Scientist: The target is elongation factor P from Sphingomonadaceae: MLLALSLAAAAPPAFAVPGGEIGTLPTGRYQCERQDDATGLVSIRIPEGDFRVRASSSYAAEGKRGSYLLTGDHMVMTSGPFEGRAFRRASYGSLREIGSSGEPGKVRCVLGMRVMP

The starting minibinder is: SEEEEFAERFSYDFKLLFELLEELAARGSKDLEQRIGEVLHDINYLAKAYPIYLRQRRRELGIEE

Here is the predicted structure of the unmutated complex.
């Protein structure tokens, strides 16, 4: 059965890298919060989880730098102080932290705008 | 620029929203409902931020109404 094409169909639209298109996140400060309800209207800040996305697939946190890999909507921090943290890109600037099997967690990290506090 | 950032963010989120809604209509799932909610949350944030940005820009340009 050539159903292996169905697995590949979830990945590359004729680009170089298997498993999805490699991209970059918008740069800026991502501020993390834990959502403790189903509505997402009430959240608790987790400032120790914050990070700044920089150019060239890099981030800064805890005064140190690291790298990340974004393929499709799946992001993983591949080095640095947050190595091993994985996210699903849930919107332009929001990242939903996910577990090792891809299950969404309660932590969301959100890119801020300068005009909003 | 901030104006370009608003445009990029709105465009990305609306495109993603419509793609998720099309998939929801085709197969429906709790995962899709959650993902749609996450996009709507960001769009709502932008909708609140944009009037603030416009007001600030008008002050910077010295425009009064």
């Amino acid at each position: 059965m050539l159903l292996a094409l169905s697995l590949a169909a979830a990945a590359p639209p004729a680009f170089a890298v298997p498993g999805g298109e490699i991209g970059t996140l918008p740069t800026g400060r991502y501020q993390c919060e834990r959502q403790d309800d189903a509505t997402g209207l009430v959240s608790i800040r987790i400032p120790e989880g914050d990070f700044r996305v920089r150019a060239s697939s890099s981030y800064a946190a805890e005064g140190k730098r690291g790298s990340y890999l974004l393929t499709g909507d799946h992001m993983v921090m591949t080095s640095g102080p947050f190595e091993g943290r994985a996210f699903r890109r849930a919107s332009y600037g929001s990242l939903r932290e996910i577990g090792s099997s891809g299950e969404p967690g309660k932590v969301r990290c959100v890119l801020g705008m300068r005009v909003m506090p | 620029s901030e104006e370009e950032e608003f445009a990029e963010r709105f465009s990305y989120d609306f495109k993603l929203l419509f793609e998720l809604l099309e998939e929801l209509a085709a197969r429906g799932s709790k995962d899709l409902e959650q993902r749609i909610g996450e996009v709507l949350h960001d769009i709502n944030y932008l909708a609140k931020a944009y009037p603030i940005y416009l007001r600030q820009r008008r002050r910077e340009l010295g425009i009064e109404e």

Colleague: Every structure and outcome here is a computed prediction, not a measurement.

Scientist: The first round puts threonine in place of binder Glu2, which grazes target Arg114 and Val115, and glutamate in place of Asp13, which hydrogen-bonds to target Tyr92's backbone. Is that a gain in affinity?

Colleague: No, predicted affinity falls, so the starting design remains the parent. No reliable pose emerges. Glutamate may be too long for that hydrogen bond, though either mutation could be responsible.

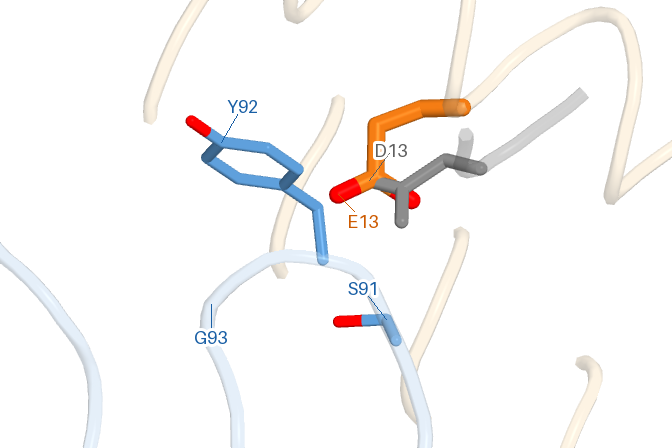
Glutamate in place of Asp13 near target Ser91, Tyr92 and Gly93, with the old side chain gray, the new orange and the target blue. Each close-up shows one of several predicted models, with close polar atoms joined by dashes; some don't hold up in repeat predictions, and the text doesn't count them.

Scientist: Binder Arg9 contacts target Tyr92 and Leu111, while Glu38 rests on target Ala90 and salt-bridges Arg96 and Arg108. Should lysine in place of Arg9 with glutamine in place of Glu38 be kept or avoided?

Colleague: Avoided, as predicted binding drops and the pose becomes uncertain. Neutral glutamine cannot form salt bridges, but the lysine may also contribute.

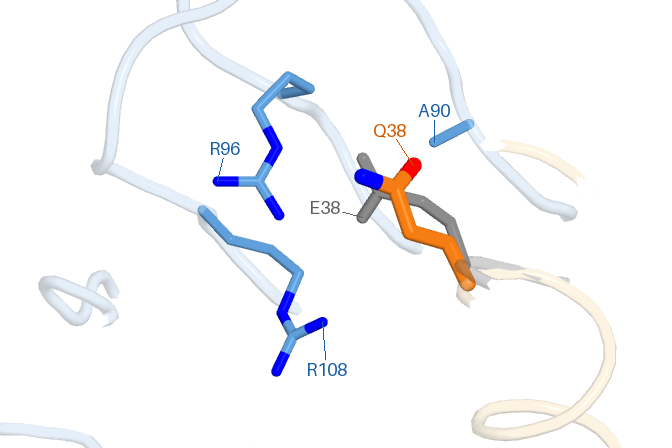
Glutamine in place of Glu38, overlaid on the parent's pose near target Ala90, Arg96 and Arg108.

Scientist: Is binding preserved, improved or reduced with methionine in place of binder Glu2, which skims target Arg114 and Val115?

Colleague: Preserved, in the prediction, so the parent stays. Met2 packs against target Val115, but binder Tyr45 loses its hydrogen bond to target Met113, among other shifts that may cancel out.

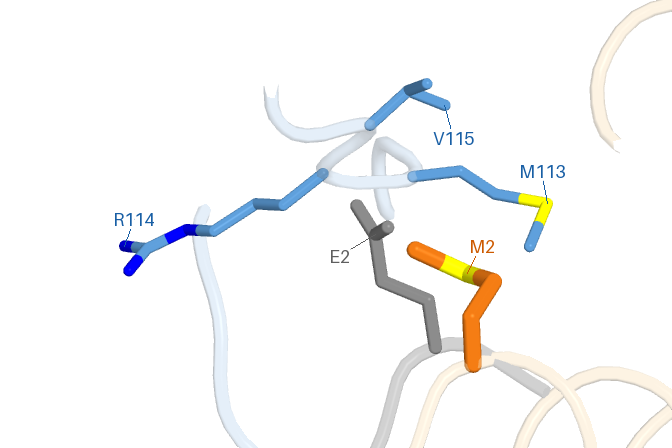
Methionine in place of Glu2 near target Met113, Arg114 and Val115.

Scientist: Binder Glu5 lies against target Met113, and His41 against target Arg108. Does lysine in place of Glu5 with glutamine in place of His41 count as a gain of binding?

Colleague: Yes, it gains predicted binding and becomes the parent. Gln41 hydrogen-bonds to target Arg108, Lys5 only brushes Met113, and binder Glu2 and Ile52 gain contacts. Glutamine's flexible amide plausibly suits arginine, though neither mutation is isolated.

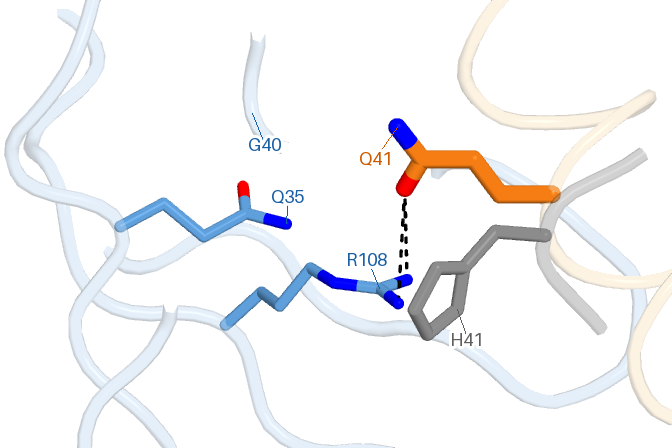
Glutamine in place of His41 near target Gln35, Gly40 and Arg108.

Scientist: Binder Lys5 and Arg35 now lightly touch target Met113 and Ala90, respectively. Does the binder stick better with aspartate in place of Lys5 and isoleucine in place of Arg35?

Colleague: No, predicted binding is far worse, with no dependable pose. Such faint contacts don't explain it, though aspartate and isoleucine both favor helices less than the residues they replace.

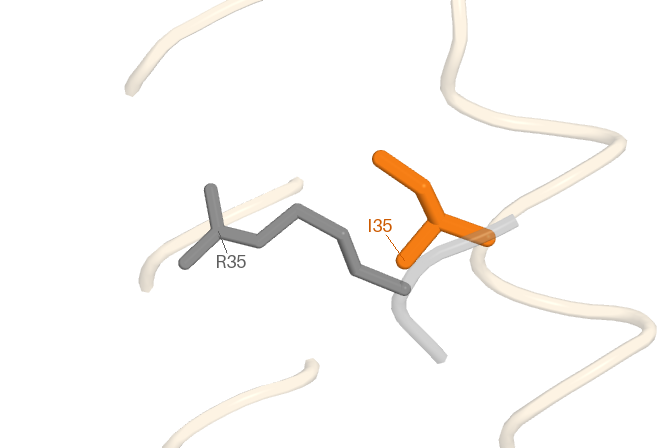
Isoleucine in place of Arg35, overlaid on the parent's pose.

Scientist: Does it bind better with arginine in place of binder Glu22, which has no steady target partner?

Colleague: No, it is predicted to bind about the same, and the parent stays. Arg22 finds no partner either, which may be why reversing the charge is tolerated.

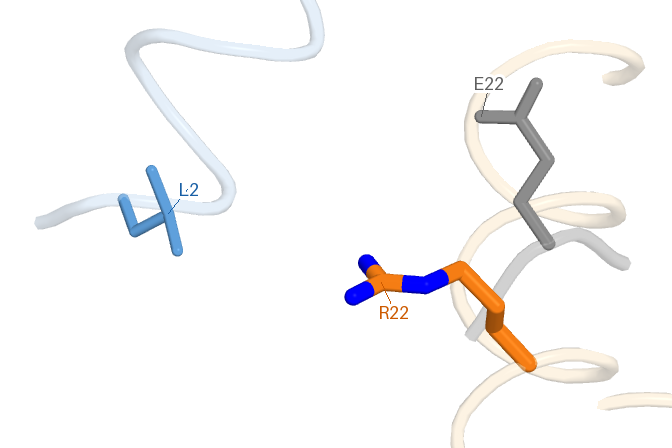
Arginine in place of Glu22, shown with target Leu2.

Scientist: Binder Glu23 also lacks a lasting target contact. Is valine in its place a gain-of-affinity mutation?

Colleague: No, it reduces computed affinity and leaves the pose unsettled. The contacts offer no explanation, but valine's branching near the backbone might weaken the first helix.

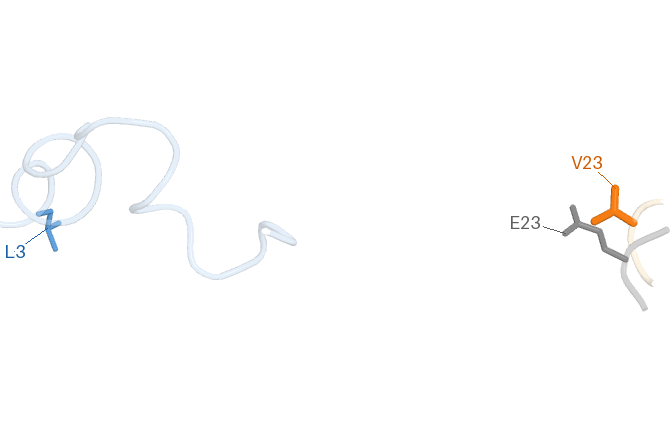
Valine in place of Glu23, shown with target Leu3.

Scientist: Binder Asp42, on the second helix, touches and hydrogen-bonds to target Ser91. Should threonine in its place be kept or avoided?

Colleague: Avoided, since predicted binding drops sharply and no convincing pose remains. Threonine can hydrogen-bond too, but probably lacks the carboxylate's reach and geometry.

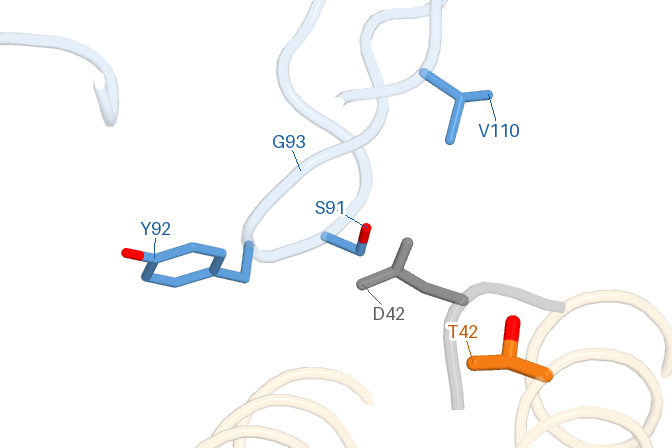
Threonine in place of Asp42, overlaid on the parent's pose near target Ser91, Tyr92 and Val110.

Scientist: Binder Arg9 lies against target Tyr92 and Leu111 and hydrogen-bonds to the latter's backbone. Is binding preserved, improved or reduced with lysine in its place, this time alone?

Colleague: Greatly reduced in the prediction, with no clear pose. Lysine keeps the charge, so arginine's longer reach and flat, hydrogen-bonding guanidinium group likely matter.

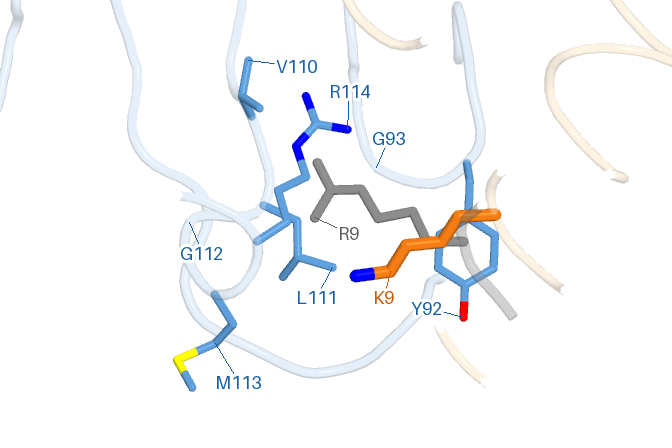
Lysine in place of Arg9 near target Tyr92, Leu111 and Met113.

Scientist: Binder Gln34 has no consistent target contact in this parent. Is phenylalanine in its place a gain-of-binding mutation?

Colleague: Yes, it gains predicted binding and is carried forward. Phe34 packs against target Pro104, and binder Gln41 adds a hydrogen bond to target Gln35, although some packing on target Val115 and Met116 goes. Aromatic rings sit well against proline, which probably helps.

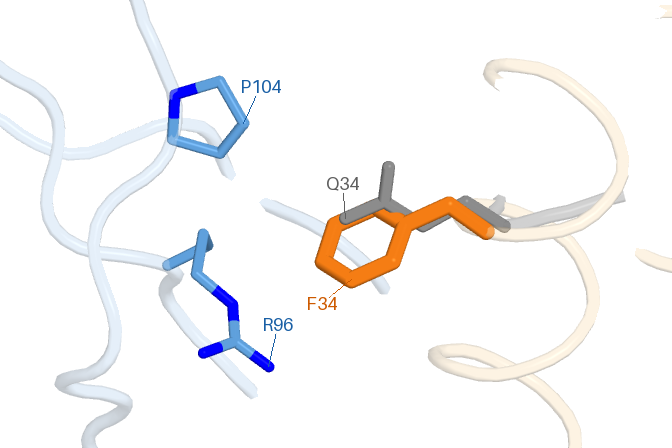
Phenylalanine in place of Gln34 near target Arg96 and Pro104.

Scientist: Binder Phe6 rests on target Met113, and Glu60 on target Met116. Do leucine in place of Phe6 and threonine in place of Glu60 make it stick better?

Colleague: No, modelled binding worsens. Leu6 still reaches Met113, but binder Leu46 no longer does, and Thr60 has no steady contact. Thinner packing around both target methionines may be the cost.

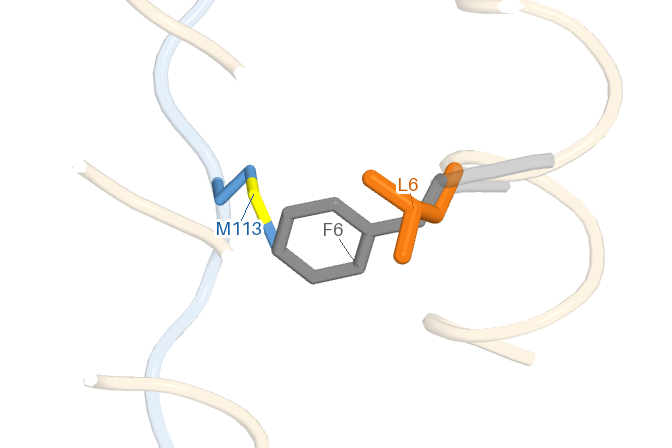
Leucine in place of Phe6 beside target Met113.

Scientist: Binder Glu2 now touches target Arg114 and hydrogen-bonds to its backbone, while Leu46 meets target Met113. Is binding better with aspartate in place of Glu2 and lysine in place of Leu46?

Colleague: No, it is predicted to be far worse, without a trustworthy pose. Lysine may bring charge into a hydrophobic contact, and aspartate may fall short of the backbone.

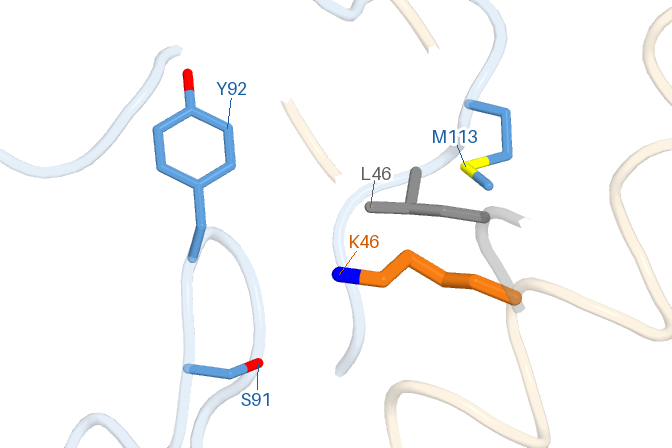
Lysine in place of Leu46 near target Ser91, Tyr92 and Met113.

Scientist: This round puts methionine in place of that same Glu2 and of binder Ala49, which has no steady target contact. Does affinity rise?

Colleague: Yes, computed affinity improves, giving a new parent. Met49 packs against target Val115, while Met2 only skims that loop. Methionine at position 2 alone is neutral in the starting design, which hints that Met49's hydrophobic reach helps, but the parents differ, so credit stays with the pair.

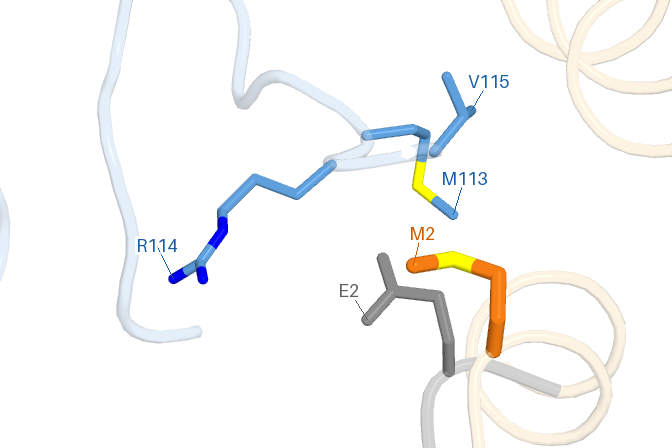
Methionine in place of Glu2 beside target Met113, Arg114 and Val115.

Scientist: Binder Tyr12 lies across target Arg89, Ser91 and Tyr92. Should glutamine in its place be kept or avoided?

Colleague: Avoided, because predicted binding falls steeply and the binder has no reliable placement. A slim amide probably cannot cover the surface that the ring does.

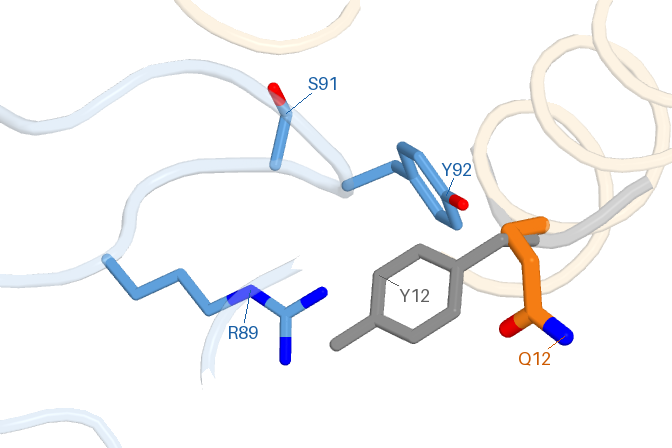
Glutamine in place of Tyr12, overlaid on the parent's pose near target Arg89, Ser91 and Tyr92.

Scientist: Binder Val39 just grazes target Ala90 and Ser91. Does leucine in its place preserve, improve or reduce binding?

Colleague: It preserves predicted binding, so the parent stays. Leu39 settles against Ser91, and salt bridges form to target Arg88 and Asp73, but binder Gln41 loses its hold on target Gln35 and Arg108. The trade seems roughly even.

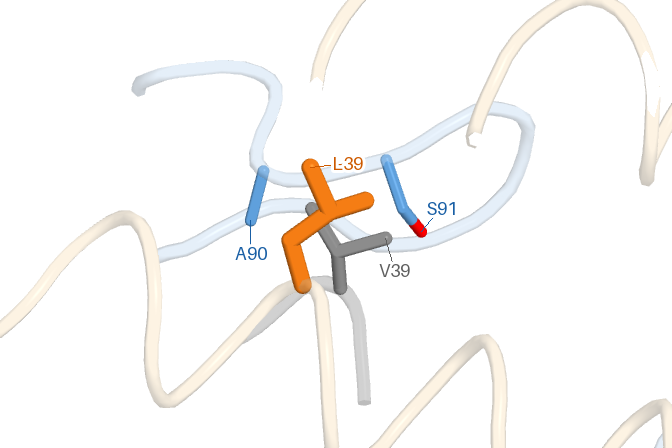
Leucine in place of Val39 near target Ala90 and Ser91.

Scientist: Binder Phe6 now touches target Met113 and Val115, and Tyr12 still covers target Arg89, Ser91 and Tyr92. Is leucine in place of Phe6 with valine in place of Tyr12 a gain-of-binding variant?

Colleague: No, predicted binding is far weaker, with no settled pose. Losing both rings probably removes too much packing, consistent with the other rounds at these positions.

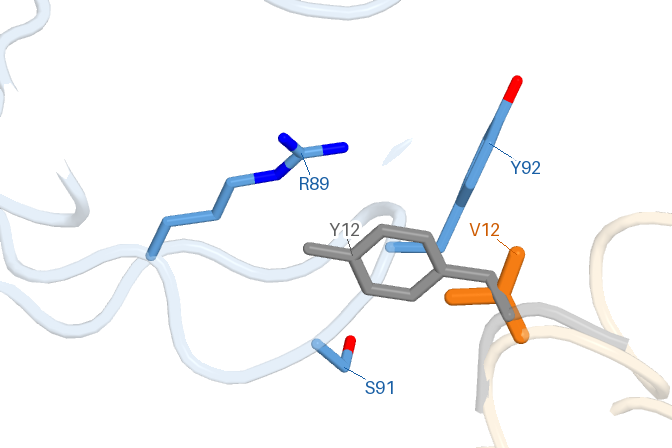
Valine in place of Tyr12, overlaid on the parent's pose near target Arg89, Ser91 and Tyr92.

Scientist: Binder Leu24, on the first helix, makes no sustained target contact. Does tyrosine in its place make the binder stick better?

Colleague: Yes, predicted binding improves greatly, and the mutation is kept. Tyr24 has no steady target partner either, so the contacts don't explain the gain. It might alter how the helices sit together.

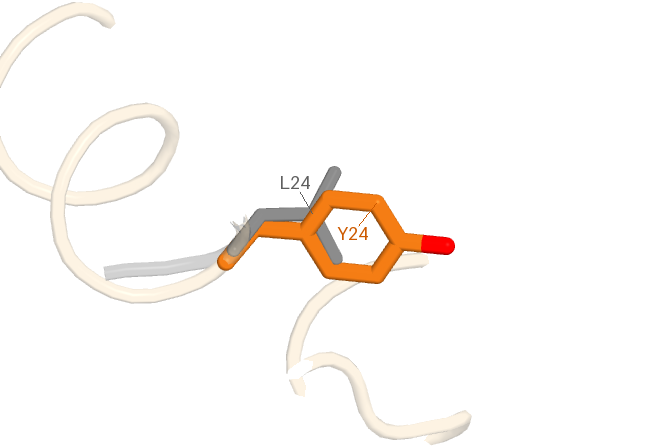
Tyrosine in place of Leu24, with the old binder overlaid on the new pose.

Scientist: Which design is best overall?

Colleague: The one carrying Met2, Lys5, Tyr24, Phe34, Gln41 and Met49, which has a confidently modelled interface and is predicted to bind far better than the start: SMEEKFAERFSYDFKLLFELLEEYAARGSKDLEFRIGEVLQDINYLAKMYPIYLRQRRRELGIEE

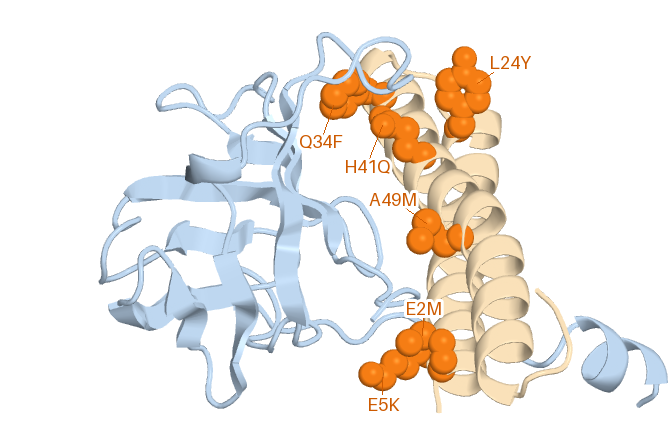
The final complex, with the target pale blue, the binder pale orange and mutated side chains as orange spheres.

Scientist: What does this target want from a binder?

Colleague: On the binder's first helix, the predictions favor arginine at 9 for target Leu111's backbone and tyrosine at 12 across target Arg89, Ser91 and Tyr92. On the second, they favor aspartate at 42 for target Ser91 and an aromatic ring at 34 against target Pro104. Binder Tyr24 is strongly favored too, for unclear reasons.

Less certainly, since these positions change only in pairs, they favor binder Asp13 for target Tyr92's backbone, acidic Glu38 for target Arg96, and Gln41's amide for target Gln35 and Arg108. The same goes for hydrophobic binder Phe6, Leu46 and Met49 around target Met113 and Val115.

They disfavor lysine at 9, threonine at 42, losing the ring at 12 and probably charge at 46. Even a mutation without a direct contact, such as valine at 23, can cost predicted binding.